The target was the CheB-type methylesterase domain of protein-glutamate methylesterase/protein-glutamine glutaminase 1 from Pseudomonas fluorescens. The site was a largely hydrophobic patch of helices and adjoining loops, and the binder was a nanobody.

Target sequence: PLRSGAPRQSLVAIGSSAGGPAALEVLLKGLPKDFAAAIVLVQHVDQVFAAGMAEWLSSASGLEVRLAREGEPPQSGKVLLAGTNHHIRLLKNGTLAYTAEPVNEIYRPSIDVFFESVASFWNGDAVGVLLTGMGRDGAQGLKLMRDQGYLTIAQDQNSSAVYGMPKAAAAIGAASEIRPLDKIAPRLLEIFAK

Starting nanobody: QVQLQESGGGLVQPGGSLRLSCAASGTISSFLFAGWYRQAPGKERELVASIFGDGSTNYAESVEGRFTISRDNVKNTLYLQMNSLKPEDTAMYYCRDVLYGSWGQGTQVTVSS

Predicted starting complex, target first:
Amino acid sequence: PLRSGAPRQSLVAIGSSAGGPAALEVLLKGLPKDFAAAIVLVQHVDQVFAAGMAEWLSSASGLEVRLAREGEPPQSGKVLLAGTNHHIRLLKNGTLAYTAEPVNEIYRPSIDVFFESVASFWNGDAVGVLLTGMGRDGAQGLKLMRDQGYLTIAQDQNSSAVYGMPKAAAAIGAASEIRPLDKIAPRLLEIFAK
Amino acid sequence: QVQLQESGGGLVQPGGSLRLSCAASGTISSFLFAGWYRQAPGKERELVASIFGDGSTNYAESVEGRFTISRDNVKNTLYLQMNSLKPEDTAMYYCRDVLYGSWGQGTQVTVSS
């Protein structure tokens, strides 16, 4: 096994759309305050709702949930929500940025854009999670994460408010695991056990 | 899923008032995150008012002080009180339940002399 002088950071990248806020509440409530991985959420939502949603999720879960700031890295102990109508991307230097490109994406922020950036530039352990939503955004990005060797989880049909995005992910082999919503947080705890 | 139906639109003179309603049916909606949008012909749909689970609200600058969003959780209904209406407020108005991603069919508001 590889021995490194610096600890690797861990990241959970989560995408959601229709039914997503309720699903995120369930998932985040299942995580302890000292959860070992950084979390970044990309929810299809108009930016005017993003700050209130972060506050609501923070209050409901007891975790620190806030909008991602330009130039900040994902950090253990924090849950960062994409906060603008631009795409959020991970950069090669490990920080998050908002970009207008690609301008032709239907969804802003796009889950595929973020997941692709994680697959391309994350230098640690990561898990991709794709939750309830209409359409297929996130499925291809999750596939890219899986192809890089990251564990990927899609929400199952029975627990999805809208079984579109996770269905698309399952159909293209993007998900390593398909789980009911209430089993995703326990699985993340197993993966990132101290 | 959740079906939404807007009502209360119509023709009104400048300076007048209207109250829009959005009734939810099907799966019970909480309107935990909800908003009113409007779309004038040839323009993109824009958010004019939003409401959150804690009761806090947000308004577009163009309607601040004139419009009030509210909800009635017993009747499962979202409201938009529109006062001091201007010709610029002419548009099709839509409600949305952001938690479930649902849209209504729209109700026309026309502000004209």

Numbering runs sequentially along each chain, without an antibody scheme. Target residues P21, A22, V48, F49, G52, M53 and W56 lay in helices, and G19, V45 and D46 in loops. Every structure and binding effect described here was computed, not measured. Each round tested a mutation against the parent sequence, the best design up to that point.

## Round 1: F33Y

We begin in CDR1, where F33 lay against target F49, G52, M53 and W56, and F33Y added a hydroxyl. The predicted effect was strongly negative. The nanobody could no longer be placed reliably, perhaps because a polar group is costly to bury among hydrophobic neighbours.

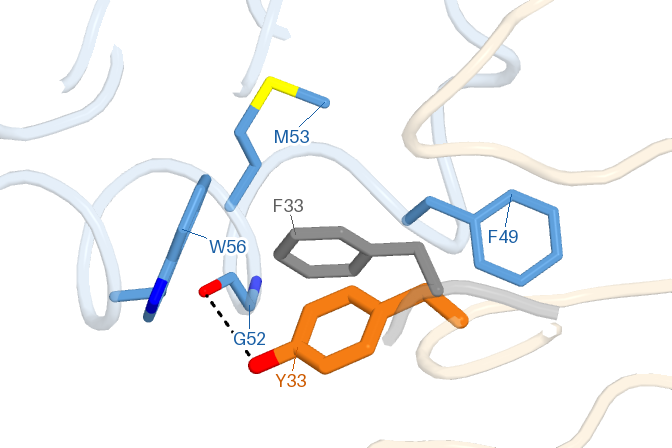
F33Y, with the old side chain gray, the new one orange, and target F49, G52, M53 and W56 blue. Only one of the repeated predictions is pictured each time, with dashes for its possible hydrogen bonds; the description keeps to bonds found in a majority of the models.

## Round 2: F33L

F33L offered that same patch a smaller, aliphatic side chain. Predicted binding hardly moved, and F33 stayed. Leucine reached target F49, G52 and M53, though both it and binder L32 lost W56. Being nonpolar apparently mattered more here than being aromatic.

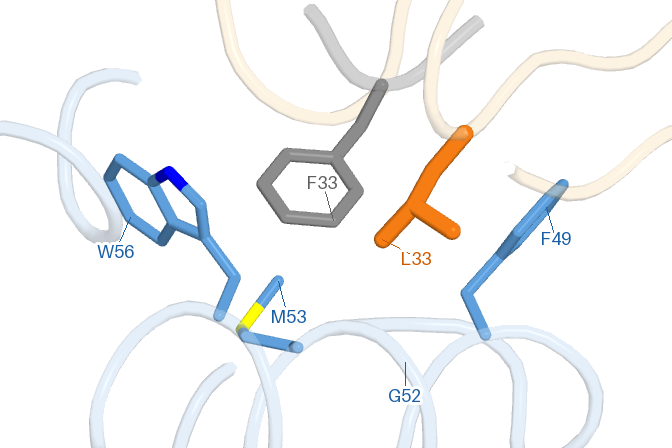
F33L beside target F49, G52, M53 and W56.

## Round 3: N58F

In CDR2, N58 rested on target V48, and N58F replaced its amide with a ring. This was expected to hurt. No dependable binding arrangement emerged, so crowding is only a guess at the cause.

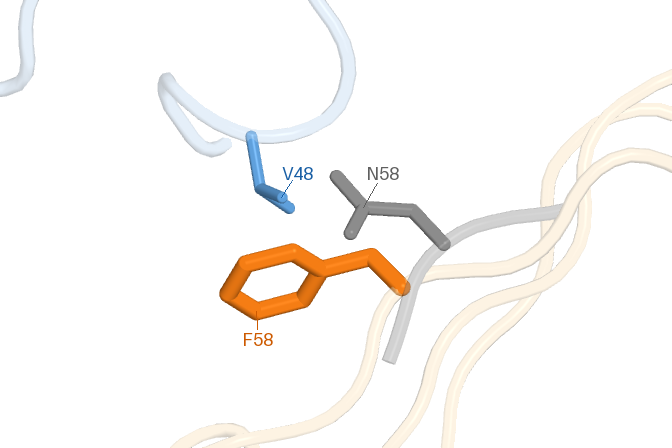
N58F beside target V48.

## Round 4: F52Q

Also in CDR2, F52Q exchanged a ring that touched target F49 for a flexible amide. The predicted effect was positive, and Q52 entered the parent sequence. Glutamine still met F49 and added a hydrogen bond to the backbone of target V48. That bond, which a phenylalanine side chain cannot make, probably explained the gain.

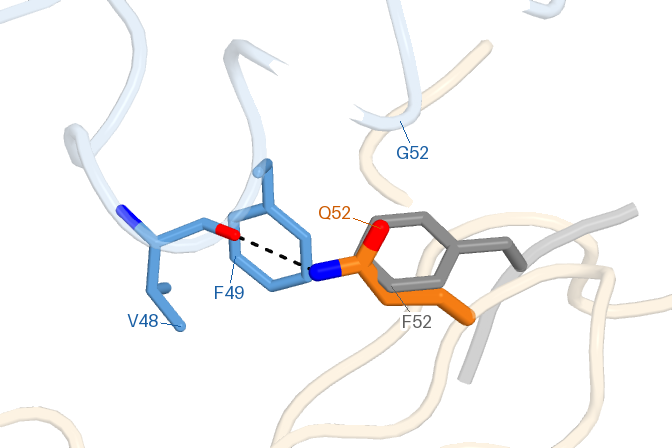
F52Q with target V48, F49 and G52.

## Round 5: Q52N

Q52N shortened the side chain that now engaged target V48 and F49. The predicted effect was neutral, so Q52 remained. Asparagine kept the hydrogen bond but lost F49, while binder L47 gained contact with target D46. The bond seemed to be the more important part of glutamine's contribution.

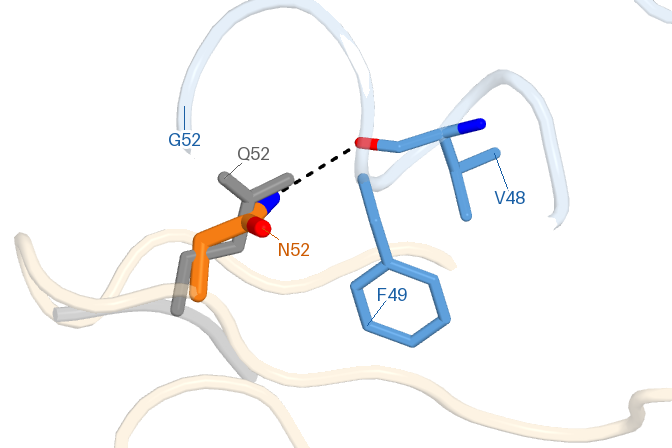
Q52N with target V48, F49 and G52.

## Round 6: G35N

G35N gave a side chain to a CDR1 glycine that only grazed target F49. It was expected to hurt badly. The complex had no convincing arrangement, possibly because asparagine did not fit there or disturbed the nanobody's own fold.

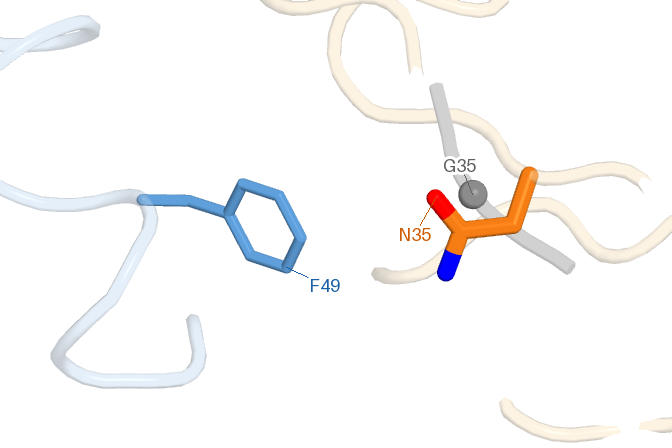
G35N near target F49.

## Round 7: L99I

Over in CDR3, L99 lay against target P21 and W56, and L99I moved its branch point closer to the backbone. The mutation was expected to help and was carried forward. Isoleucine touched target A22 and W56, and its backbone hydrogen-bonded to that of A22. Framework Y37 also gained packing against target D46. The new shape may have seated the loop better for backbone pairing.

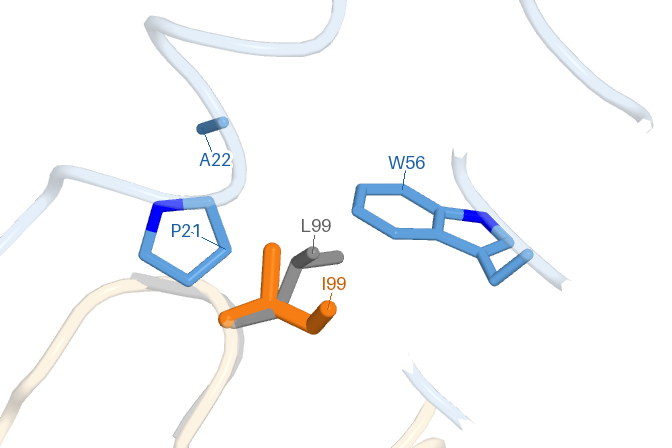
L99I among target P21, A22 and W56.

## Round 8: Y100T

Next door, Y100 covered target A22 and shared a backbone hydrogen bond with target G19. Shrinking it through Y100T had a negative predicted effect. Threonine kept the bond but lost A22, suggesting that the ring's packing had been useful.

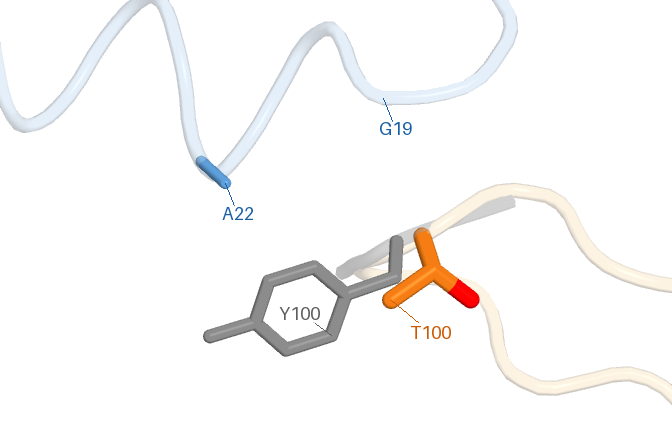
Y100T with target G19 and A22.

## Round 9: I99F

I99F put a ring where isoleucine had engaged target A22 and W56. The predicted effect was large and negative. Phenylalanine touched target P21, A22 and W56, but the backbone bond vanished. Binder Y100 also lost A22, and Y37 lost its hydrogen bond and packing with target D46. The extra bulk probably shifted the binder out of register.

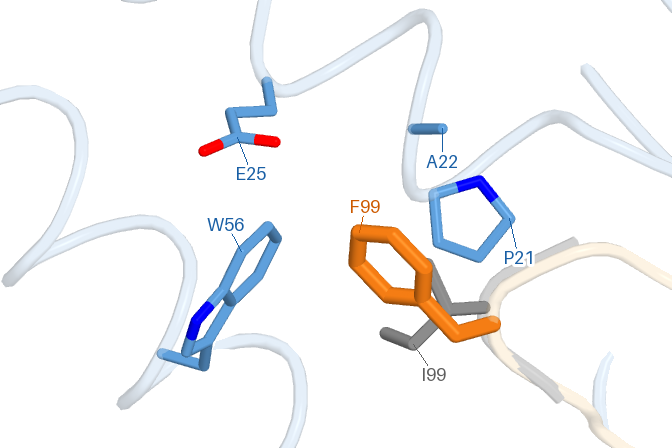
I99F among target P21, A22, E25 and W56.

## Round 10: Q52N

With I99 in the parent sequence, Q52N again shortened the side chain facing target V48 and F49. It was expected neither to help nor to hurt, and was not kept. Asparagine held both contacts, which likely sufficed, although binder Y37 lost packing on target D46 and Y100 its bond to target G19.

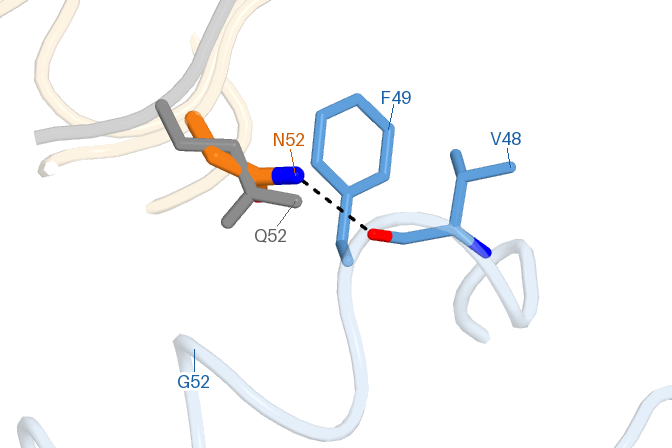
Q52N beside target V48, F49 and G52.

## Round 11: S50Y

S50Y enlarged a CDR2 serine that touched target F49. The prediction was essentially unchanged, and serine stayed. Tyrosine reached both V48 and F49 on the target, but binder Y37 lost packing against D46, so gain and loss may have cancelled.

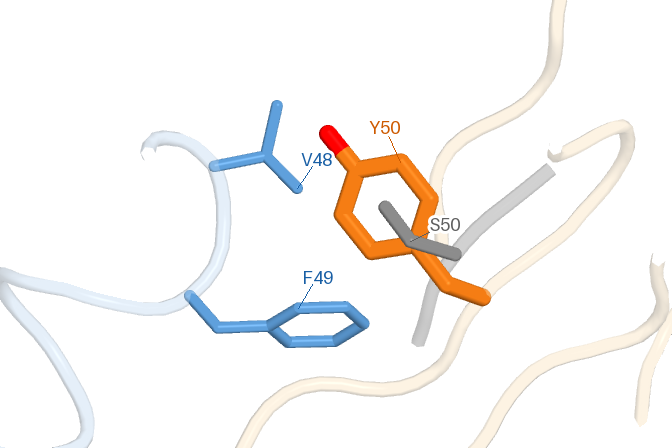
S50Y with target V48 and F49.

## Round 12: Y100W

Y100W brought a larger ring to the position contacting target G19 and A22. This made little predicted difference, and tyrosine was retained. Tryptophan kept the A22 packing and lost the G19 bond, the reverse of threonine. Together, the two results suggested that packing mattered more.

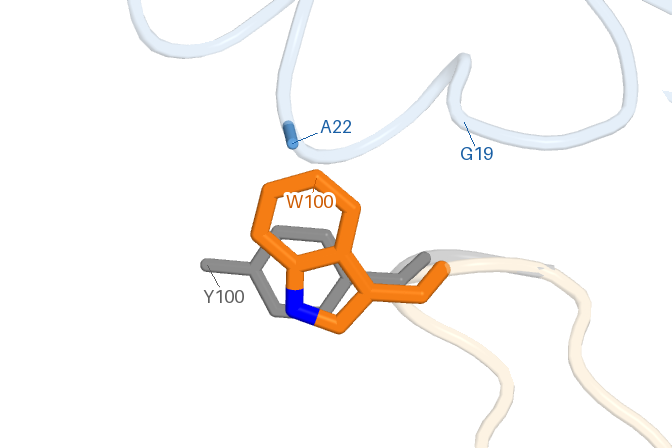
Y100W with target G19 and A22.

## Round 13: D54K

D54K reversed the charge of a CDR2 residue that had no lasting contact with the target. The predicted effect was positive, and K54 joined the parent sequence. Lysine made no consistent contact either, so contacts did not explain the gain. Longer-range attraction to target E55 is one possibility.

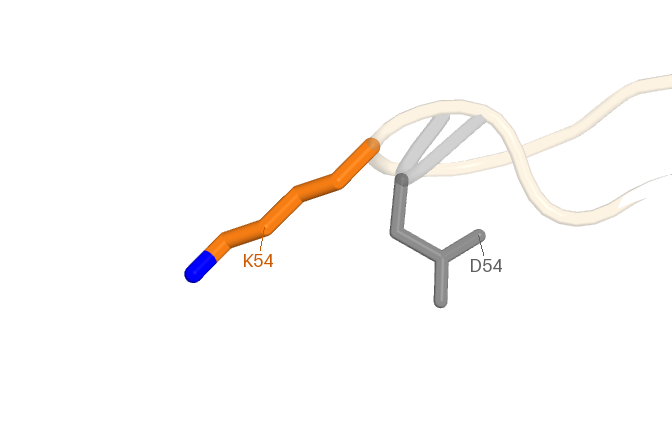
D54K, with no target residue close enough to be drawn.

## Round 14: Q52N

Now alongside K54, Q52N once more trimmed the glutamine that met target V48 and F49. This time it was expected to hurt severely. Asparagine made no stable contact, binder L47 lost target D46, and N58 lost V48, although K54 gained a salt bridge to target E55. Perhaps the loop had settled where the shorter amide could not reach. A mutation tolerated in one parent sequence need not be tolerated in another.

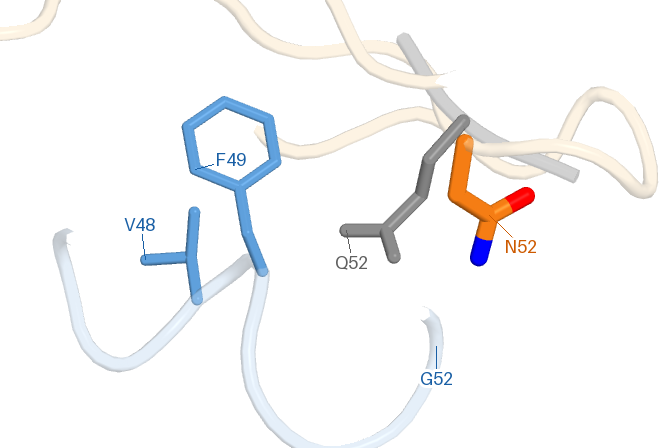
Q52N near target V48, F49 and G52.

## Round 15: Q52Y

Q52Y placed an aromatic ring where glutamine bonded to target V48 and touched F49. The predicted effect was sharply negative. Tyrosine kept only F49, while binder Y37 lost its bond to target D46, and I99 and Y100 their packing on target A22. Its hydroxyl apparently could not stand in for the amide.

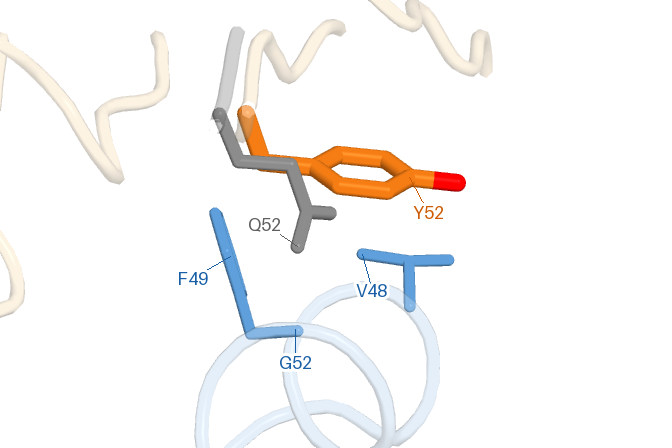
Q52Y with target V48, F49 and G52.

## Round 16: G53R

G53R added a long, positive side chain at a CDR2 position without regular target contact. Predicted binding stayed level, and glycine remained. Arginine lay against target W56, and binder K54 formed a salt bridge with target E55. The cost of ordering these flexible side chains may have offset the new contacts.

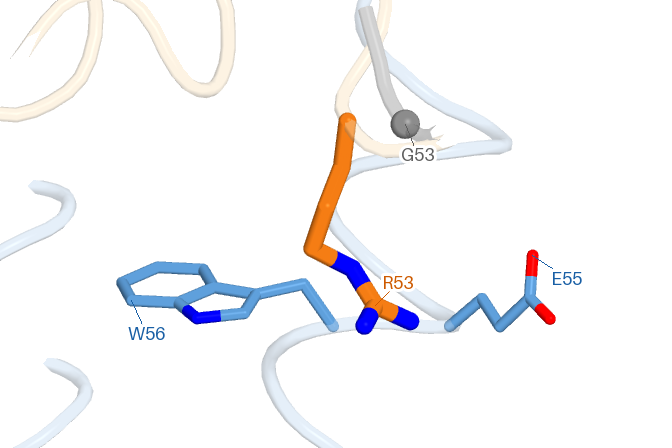
G53R with target E55 and W56.

## Round 17: A34Y

Back in CDR1, A34Y enlarged an alanine that only brushed target F49. The mutation was expected to hurt. Tyrosine engaged F49 no better, and binder L32 lost target W56, hinting that the bulk had displaced the loop.

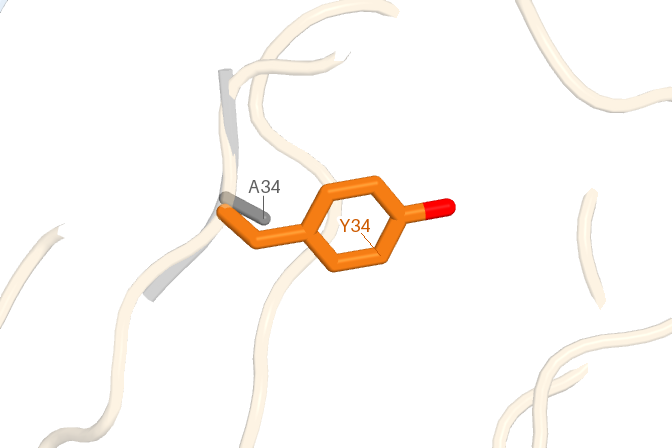
A34Y, with no target residue near enough to be drawn.

## The design and its lessons

The best design carried F52Q, D54K and L99I. Their combined predicted effect was strongly positive relative to the start, and the interface was modelled with moderate confidence.

Final sequence: QVQLQESGGGLVQPGGSLRLSCAASGTISSFLFAGWYRQAPGKERELVASIQGKGSTNYAESVEGRFTISRDNVKNTLYLQMNSLKPEDTAMYYCRDVIYGSWGQGTQVTVSS

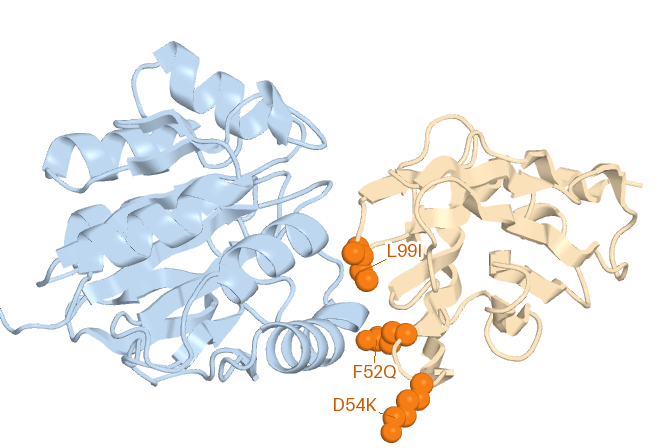
The final complex, with the target pale blue, the binder pale orange, and the side chains changed by F52Q, D54K and L99I as orange spheres.

So what did this target want? The predictions favored a hydrophobic centre, with binder F33 spanning target F49, G52, M53 and W56, supported by L32 on W56 and by S50 and V98 on F49. Leucine was tolerated at binder position 33, but tyrosine was not.

Around that centre, they favored hydrogen bonds to the target's backbone. Glutamine at binder position 52 reached V48 more dependably than asparagine, and isoleucine at 99 allowed backbone pairing with A22. An aromatic residue at 100 covered A22, framework Y37 and L47 met target D46, and lysine was preferred to aspartate at 54.

Extra contacts from larger residues at binder positions 50 and 53 brought no predicted gain. The changes to avoid, by these predictions, were aromatic rings at 34, 52, 58 and 99, asparagine in place of G35, and a small residue such as threonine at 100.